# An antibody Fv against a mycobacterial α/β hydrolase

The target was an α/β hydrolase from Mycobacteriaceae, possibly a single domain of a larger protein.

Target sequence: VPCLPRLGASSHAEELGVDAGRLAVVGDSAGGSLAAGVALAARDRGGPAICAQVLLYPGLDRDMSAPSITLLADAPMLSRDDIEYLHSLADTGTDPYLVPAYATDLSGLPPTIVVTAGCDPIRDWGERYAERLRDTGVQTTCTRYPGMYHGFLMRSEATARARVAIAEVGGLLRAKFDNPLRF

The site centered on a helix running through L34, V38, A41, D44 and R45, and on the G46–G47–P48 loop after it. Nearby lay the strand residues L23 and V25 and a loop carrying P96 and Y97.

Starting Fv: VH: QVQLVQSGGGLVQPGGSLRVSCAASGFTLSDYSMDWVRQAPGKGFEWVGRSRSEEYGYTTEYAASVRGRFTISRHTSEDLLYLELNTVKTEDTAVYFCARAILELFGGFLFPGPFDIWGQGTMVTVSS VL: DIQMTQSPSSVSASVGDRVIITCRASQGVYKYLAWYQQKPGRAPRLLIYDASTLQSGVPSRFSGRGSGTEFTLTINSLQPEDFATYYCQQDYLIIPTFGGGTKVEIK

Structure prediction before any mutation:
């Protein structure tokens, strides 16, 4: 799919341009796992100061036993077979920066926005990660958009729910940039 | 050729102050995360602190043992890195090295790794 | 802070010997482990980073292995210029920490 988002960078942080505390990482699908991996690496290894992460139907795990994988195995746009093929292309080992669900500690990560699509086999991976974040005290918003397929935010024929999701994410990011939180 | 040449150092009394300098050549200092690491006589290494690259606002981090007493700074136009040692104690006696971190690309960002270029070291002795 | 423990603290060896140095971390550091060589009065020289990646210009007789909490540096055929002290360092967390060193001495 040619619509992968910008890898690891937030256009909003660059528009404000003057405050390292306003950098957000944003990614969708595989880019979402990369965004989460960057947030983990920044916390652990001295990368950029990141004030928020936005994970759009993110591919955060490799657990094929998640219920959404079975329930939605034949979903349009991303199927179980597609996921198995994508996994075959890379050996991630146990690296939590390549597979964020493998991180054992999610504390100290920046405030997080997770968007999931209701008809997406990887839906449960994103929602599990959001719950783990909340369990460590990270401010986390997670919204499932019912009836939506994987990738719904990047389609040229935007739906009403896609427009709501974009507005929600934009509003949350604006609030975060205007009122930075540190934990 | 890529190198770090240090200057300054010497003898200082407890409670006093001293500055150690590190000059880069063969590369642009502002592009890199730069660290200070010390080695007490006959001992191993202790990380002292870090100044991140210009892209990351030259932000600094310090070891707990020196936080509040030492300051890392840069001369923006001259490829110089400084370590100011203030309120020094006898346990600050060491050879002080400046070091350049390897830059590792991940997710479109550069992360500092271990140290591929080291200065020659500057002896600081804290004694009455 | 992550504590790094090296063993042995010293080893006596002859030219041509195979020398193995062990480094243990108090918690997992994945692959983020470096090895340095230091000769008396000199700055350290990076040998290996990311546990097993050989730094440019370092002879192939040096190799590194390990992940997580346990790592080794191997010198496969010790040369006269290899008598030095070797240090491991984790660069997993923002604050890097070093092992106590292993001195390789001529037998």
């Amino acid at each position: 799919v040619p619509c992968l988002p910008r890898l690891g960078a937030s256009s909003h942080a660059e528009e404000l341009g003057v405050d390292a505390g306003r950098l957000a990482v944003v990614g969708d699908s595989a880019g979402g796992s990369l965004a989460a991996g960057v947030a983990l690496a920044a916390r652990d290894r001295g990368g950029p100061a990141i004030c928020a992460q936005v994970l759009l139907y993110p591919g955060l795990d490799r657990d094929m036993s998640a219920p959404s994988i079975t329930l939605l195995a034949d979903a349009p746009m991303l199927s179980r077979d597609d996921i198995e093929y994508l996994h075959s292309l890379a050996d991630t080992g146990t690296d939590p920066y390549l597979v964020p669900a493998y991180a054992t500690d999610l504390s100290g990560l920046p405030p997080t926005i997770v968007v999931t699509a209701g008809c997406d086999p990887i839906r449960d991976w994103g929602e599990r990660y959001a719950e783990r974040l909340r369990d460590t005290g990270v401010q986390t918003t997670c919204t499932r958009y019912p009836g939506m397929y994987h990738g719904f935010l990047m389609r040229s024929e935007a739906t009403a729910r896609a427009r709501v999701a974009i507005a929600e994410v934009g509003g949350l990011l604006r609030a975060k940039f205007d009122n930075p939180l540190r934990f | 050729q890529v190198q770090l040449v240090q200057s300054g150092g010497g003898l200082v009394q407890p409670g006093g102050s001293l500055r150690v300098s590190c000059a880069a050549s063969g590369f642009t200092l502002s592009d890199y995360s730069m660290d200070w690491v010390r080695q007490a006589p006959g001992k191993g290494f202790e990380w002292v602190g870090r100044s991140r690259s210009e892209e990351y606002g030259y932000t600094t981090e310090y070891a707990a043992s020196v936080r509040g007493r030492f300051t890392i700074s840069r001369h923006t136009s001259e490829d110089l890195l400084y370590l100011e040692l203030n309120t020094v104690k006898t346990e600050d006696t060491a050879v002080y090295f400046c070091a350049r971190a390897i830059l590792e690309l991940f997710g479109g960002f550069l992360f500092p790794g271990p140290f591929d270029i080291w200065g020659q070291g500057t002896m600081v002795t804290v004694s009455s | 802070d992550i504590q790094m423990t090296q063993s042995p603290s010293s080893v006596s060896a002859s030219v041509g010997d195979r020398v193995i140095i062990t480094c243990r971390a108090s918690q997992g550091v994945y692959k983020y482990l470096a090895w340095y060589q230091q000769k008396p009065g000199r700055a350290p020289r990076l040998l290996i980073y990311d546990a097993s990646t050989l730094q440019s210009g370092v002879p192939s007789r040096f190799s590194g292995r390990g992940s997580g909490t346990e790592f080794t540096l191997t010198i496969n055929s010790l040369q006269p210029e290899d008598f030095a002290t070797y240090y491991c360092q984790q660069d997993y967390l923002i604050i890097p920490t070093f092992g106590g060193g292993t001195k390789v001495e001529i037998k």

All structures and binding effects described here were computed, and none was measured. Antibody residues are marked heavy or light and numbered sequentially along each chain, not by an antibody scheme; unmarked residues belong to the target. Each round mutated the reference, meaning the best design so far, and was compared with it.

## The helix and its charged end

Round 1 combined light D91→E and light Y92→I in CDR-L3. The aspartate had formed a salt bridge and a backbone hydrogen bond with R45, while the tyrosine had hydrogen-bonded to D44 and leaned on Y97. Predicted affinity decreased, and the starting design remained the reference. The glutamate only grazed R45, and the isoleucine kept Y97 but lost D44. The longer acid may have been poorly placed for the salt bridge, though either mutation could have been responsible.

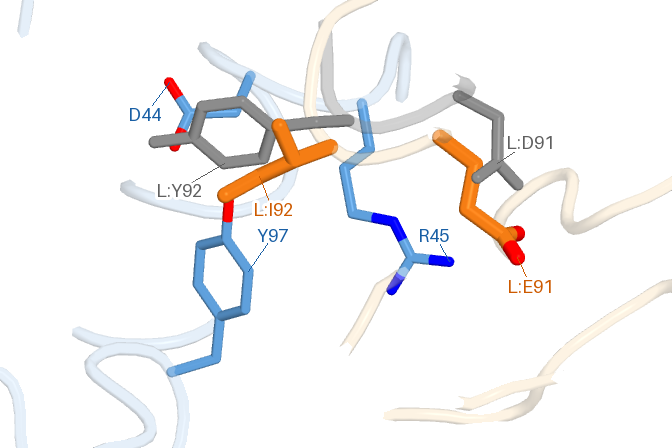
Light D91→E and light Y92→I near D44, R45 and Y97, with old side chains gray, new ones orange and target residues blue. Each close-up shows one of several predicted models, with close polar atoms joined by dashes; a bond that most other predictions lack is treated as absent in the text.

Round 2 paired heavy R52→Q with heavy F106→L. The CDR-H2 arginine had touched G46 and hydrogen-bonded to the G47 backbone; the CDR-H3 phenylalanine had covered L34, G37, V38, A41 and Y97. Predicted affinity was essentially unchanged, so the reference stayed. The glutamine hardly reached the glycines, while the leucine retained V38 and Y97. Keeping that hydrophobic contact may have been enough, unless the mutations offset each other.

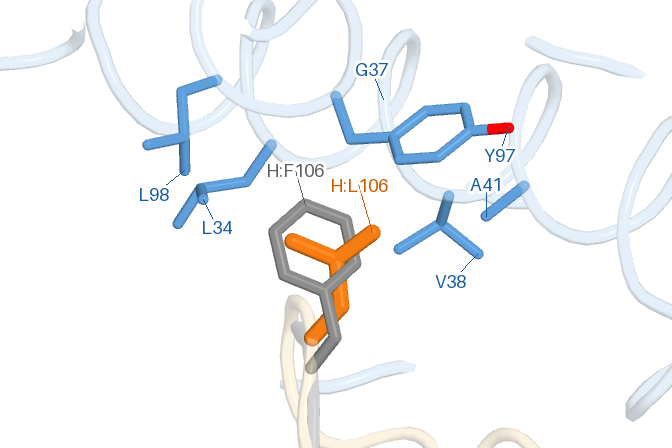
Heavy F106→L beside L34, V38, A41 and Y97.

Round 3 introduced light Y32→S and light Y92→D. In CDR-L1, light Y32 had rested against R45 and Y97, while light Y92 had engaged D44 and Y97. A large decrease in predicted affinity followed, and the pair was dropped. No reliable pose emerged. Removing both rings plausibly stripped away the cover around Y97, and the new carboxylate may have repelled D44.

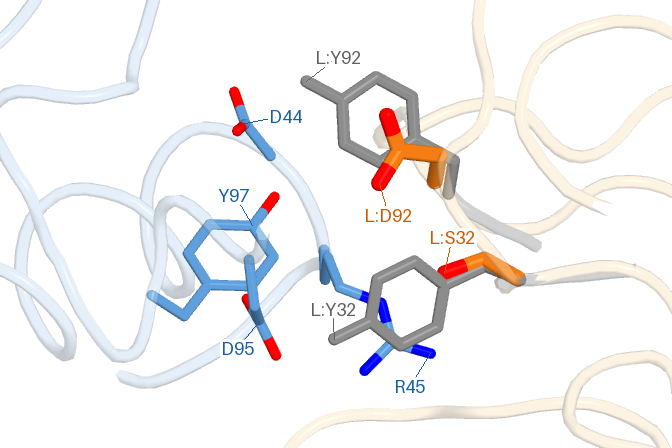
Light Y32→S and light Y92→D overlaid on the reference pose, near D44, R45 and Y97.

Round 4 tested heavy F111→L with light Y32→F. The CDR-H3 ring had lain across A41, A42, G47 and P48, and the tyrosine against R45 and Y97. Predicted affinity fell sharply, and neither mutation was kept. With the complex too uncertain to interpret, the loss of the heavy-chain ring could not be separated from that of the light-chain hydroxyl.

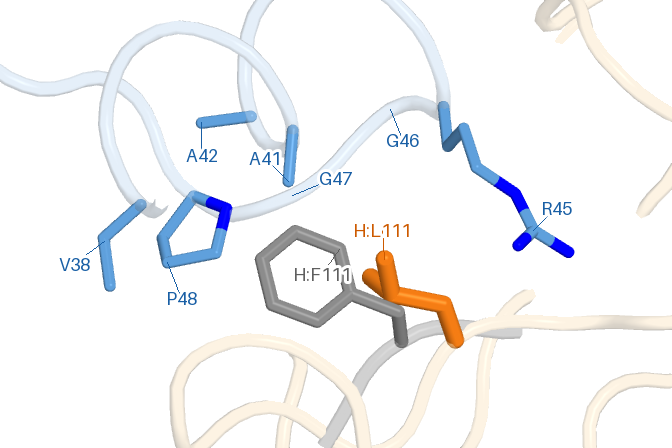
Heavy F111→L among A41, A42, G47 and P48.

## The glycine loop and the hydrophobic patch beside it

In round 5, heavy Y56→N replaced a CDR-H2 ring that had touched P48, and heavy A101→P altered a CDR-H3 residue without stable target contact. Predicted affinity increased, making this the new reference. The asparagine merely brushed G47, P48 and A49, the proline stayed off the target, and heavy F111 gained G46. These contacts explained little; the proline may have stiffened CDR-H3, but it was never tested alone.

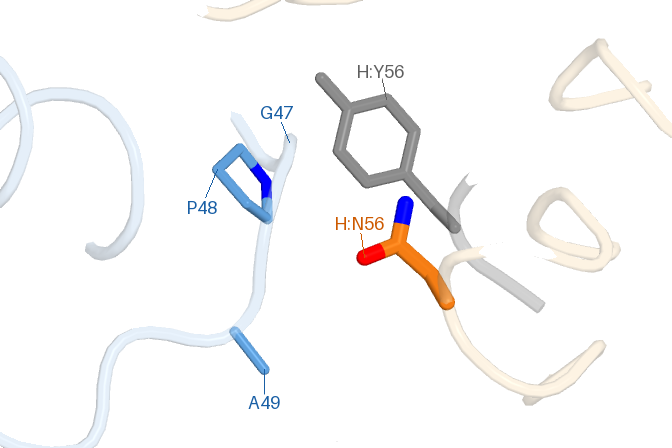
Heavy Y56→N next to G47, P48 and A49.

Round 6 made the single mutation heavy S33→F, at a CDR-H1 position with no lasting target contact. The result was an increase in predicted affinity, and the phenylalanine was carried forward. Its ring settled against G47. Heavy R52 gained a hydrogen bond to the G46 backbone and heavy P112 one to R45, although light Y32 left Y97. Glycine leaves the backbone exposed, which probably suited a flat ring.

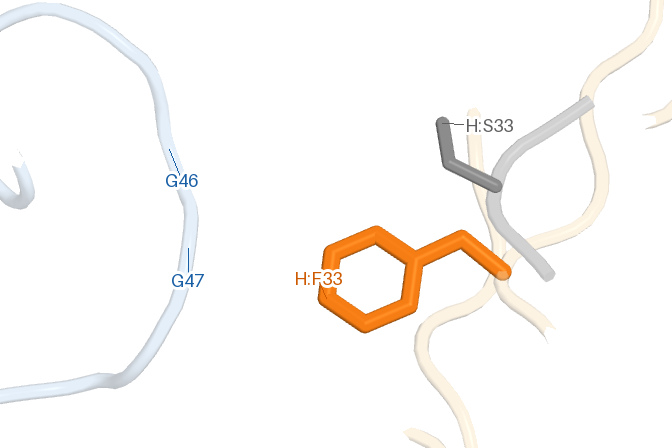
Heavy S33→F beside G46 and G47.

Round 7 examined heavy F109→L, in CDR-H3, where the ring had spanned V25, V38 and P48. Predicted affinity decreased steeply, so the phenylalanine stayed. Leucine still met V38 and P48 but no longer V25. It apparently kept the hydrophobic character without the reach and shape to fill the space between helix and strand.

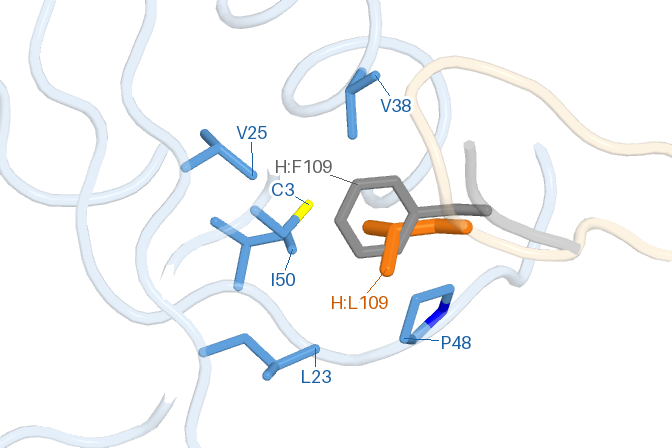
Heavy F109→L among V25, V38 and P48.

Round 8 joined heavy P112→A to light L93→Q. The proline had contacted G46 and hydrogen-bonded through its backbone to R45; the leucine had lain against D44. The pair was discarded after a large decrease in predicted affinity. Alanine preserved the hydrogen bond but lost G46, and glutamine scarcely met D44 or R45. Heavy F33 and heavy R52 also let go of G47, suggesting a wider shift, perhaps from a looser CDR-H3.

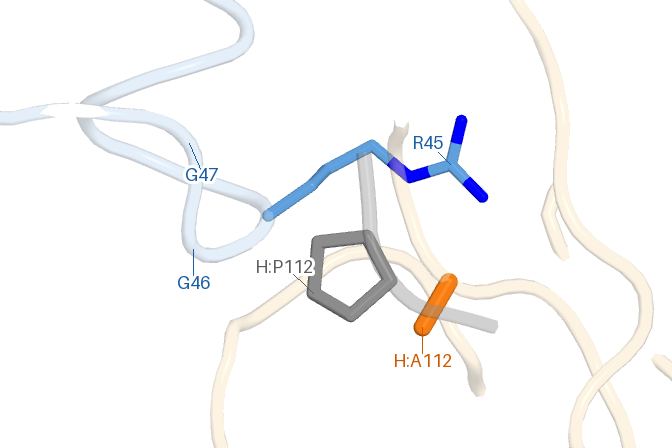
Heavy P112→A near R45, G46 and G47.

Round 9 tried heavy T59→W, at a CDR-H2 position that had made no consistent target contact. Predicted affinity went down, and the threonine was retained. Tryptophan found no stable partner either, while light Y92 lost its R45 contact and a hydrogen bond to Y97. The added bulk may have disturbed neighboring loops, but the cause was unclear.

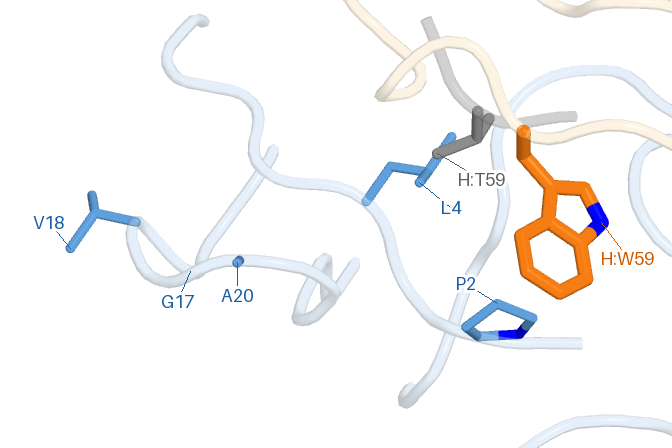
Heavy T59→W with P2, L4, V18 and A20.

## Where the CDR3 loops met the helix

Round 10 made heavy F111→N alone, replacing a ring that now covered V38, A41, A42, G47 and P48. Predicted affinity dropped greatly, leaving the reference unchanged. The variant could not be placed on the target with confidence. A small polar amide was probably a poor match for this nonpolar surface.

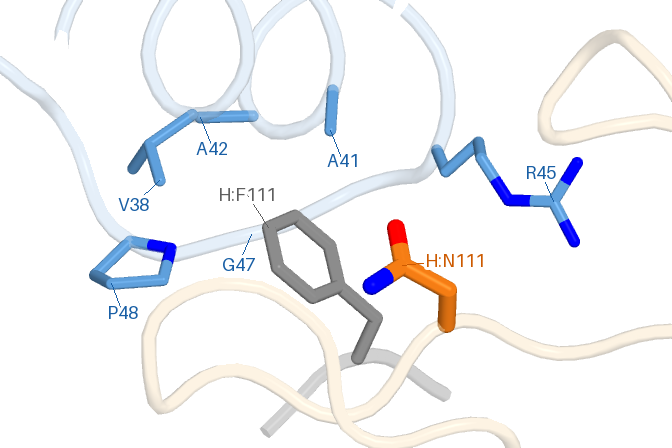
Heavy F111→N among V38, A41, A42 and P48.

Round 11 combined heavy F33→N with light I94→R. The ring had covered G47; the isoleucine had touched R45 and G46 and shared a backbone hydrogen bond with D44. Here predicted affinity decreased markedly, and both were rejected. Arginine kept the D44 bond and added others to the A42 and R43 backbone, but lost R45. Asparagine left G47, and heavy R52 lost its bonds to the glycines. The new hydrogen bonds seemingly could not make up for the lost contacts.

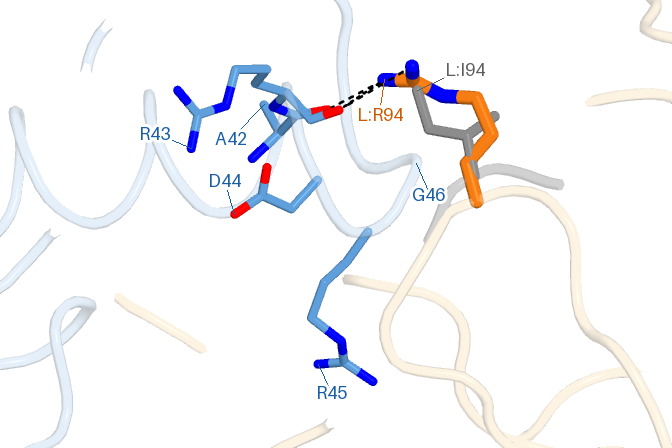
Light I94→R beside A42, R43, D44 and G46.

Round 12 added just a hydroxyl, with heavy F111→Y, to the ring lying over V38, A41, A42, G47 and P48. The decrease in predicted affinity was large, and the reference held. Tyrosine contacted A41, R45 and G47 but lost V38, A42 and P48, while heavy F109 lost V25. The hydroxyl likely displaced the ring. Together with the leucine and asparagine variants, this suggested a need for both a flat shape and a nonpolar tip.

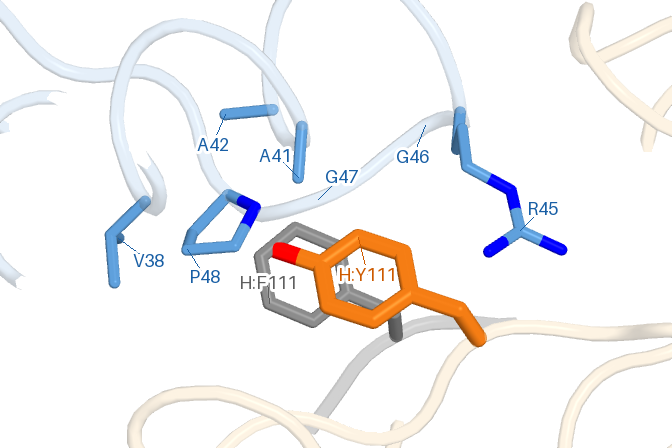
Heavy F111→Y near V38, A41, R45 and P48.

Round 13 moved hydroxyls in opposite directions, with heavy F109→Y and light Y92→F. The former residue had contacted V25, V38 and P48; the latter had touched R45 and hydrogen-bonded to Y97. Predicted affinity fell substantially, and the pair was set aside. The new tyrosine kept those contacts and added L23, while the new phenylalanine met D44 and Y97 without a hydrogen bond. Either burying a hydroxyl or losing that bond could have been costly.

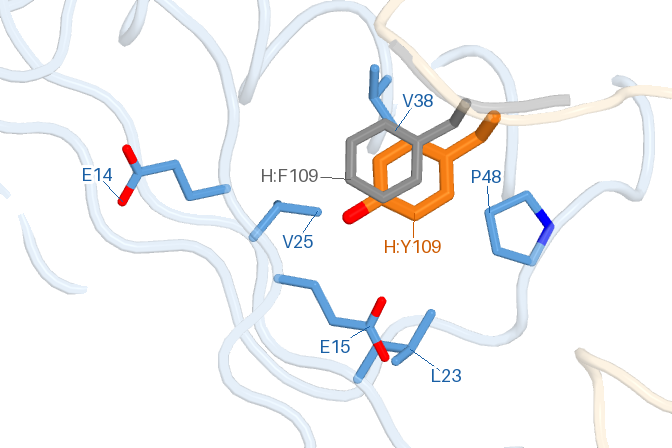
Heavy F109→Y among L23, V25, V38 and P48.

## The flanking loops

Round 14 tested heavy R52→I, removing hydrogen bonds to the G46 and G47 backbone. Predicted affinity decreased, so the arginine remained. Isoleucine made no stable contact, heavy P112 lost G46, and light Y92 lost R45 and its bond to Y97. The backbone bonds were probably missed because nothing replaced them.

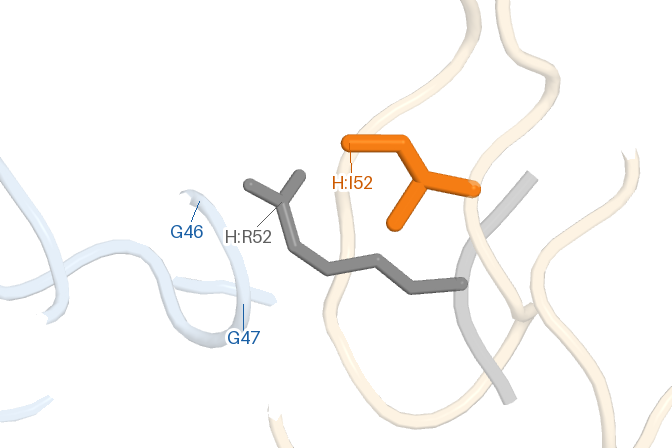
Heavy R52→I beside G46 and G47.

Round 15 paired heavy R52→T, removing the same bonds, with light Y30→L, whose CDR-L1 ring had touched P96. Predicted affinity increased, and this became the reference. Threonine had no steady contact, but heavy N56 now hydrogen-bonded to the G47 backbone. Leucine reached both P96 and Y97, and light Y32 regained Y97. The substitute bond or the added packing may explain the contrast with round 14, though neither mutation was isolated.

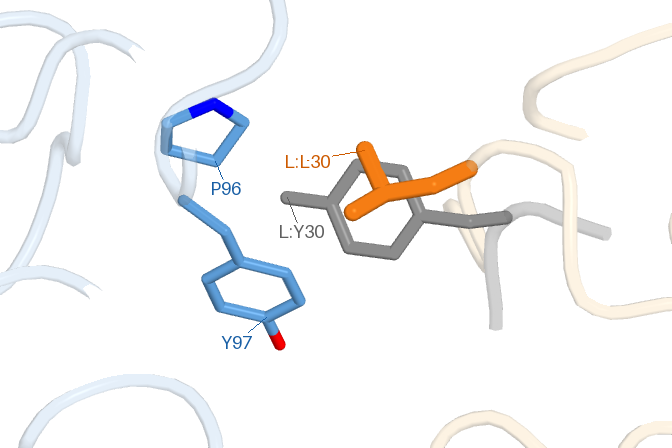
Light Y30→L against P96 and Y97.

## What the site favored

The round 15 design was the best overall, with predicted affinity far above the start and a confidently modelled interface. It carried heavy S33→F, heavy R52→T, heavy Y56→N, heavy A101→P and light Y30→L.

Final Fv: VH: QVQLVQSGGGLVQPGGSLRVSCAASGFTLSDYFMDWVRQAPGKGFEWVGRSTSEENGYTTEYAASVRGRFTISRHTSEDLLYLELNTVKTEDTAVYFCARPILELFGGFLFPGPFDIWGQGTMVTVSS VL: DIQMTQSPSSVSASVGDRVIITCRASQGVLKYLAWYQQKPGRAPRLLIYDASTLQSGVPSRFSGRGSGTEFTLTINSLQPEDFATYYCQQDYLIIPTFGGGTKVEIK

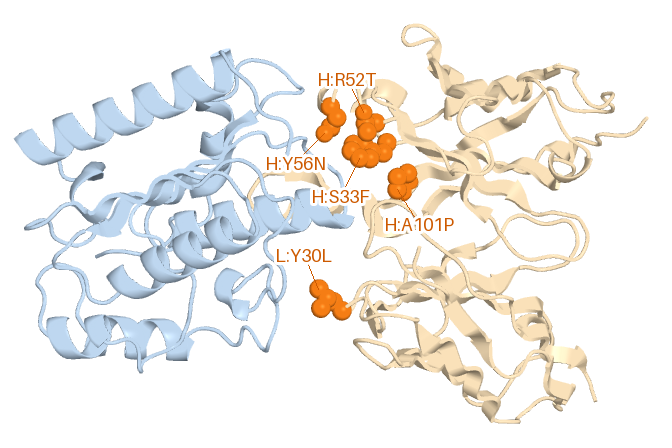
The final complex, with the target pale blue, the Fv pale orange and side chains that differ from the start as orange spheres.

The predictions favored phenylalanine at heavy 109 and heavy 111, over the nonpolar patch of V25, V38, A41, A42 and P48, and another at heavy 33 against G47. Heavy 106 appeared more tolerant, accepting leucine in one paired test. The glycine loop seemed to want a backbone hydrogen bond, supplied by heavy R52 or heavy N56.

In the best model, R45 formed salt bridges with heavy E104, which was never varied, and light D91. Heavy P112 and light I94 added backbone bonds to R45 and D44. Light L30, Y32, Y92 and L93 covered the edge from D44 to Y97, although evidence for these light-chain positions came only from paired mutations.

The predictions argued against shrinking or adding polarity to heavy F109 and heavy F111, removing the light-chain tyrosines at 32 and 92 together, adding bulk at heavy 59, and leaving the glycine backbone without a hydrogen-bond partner.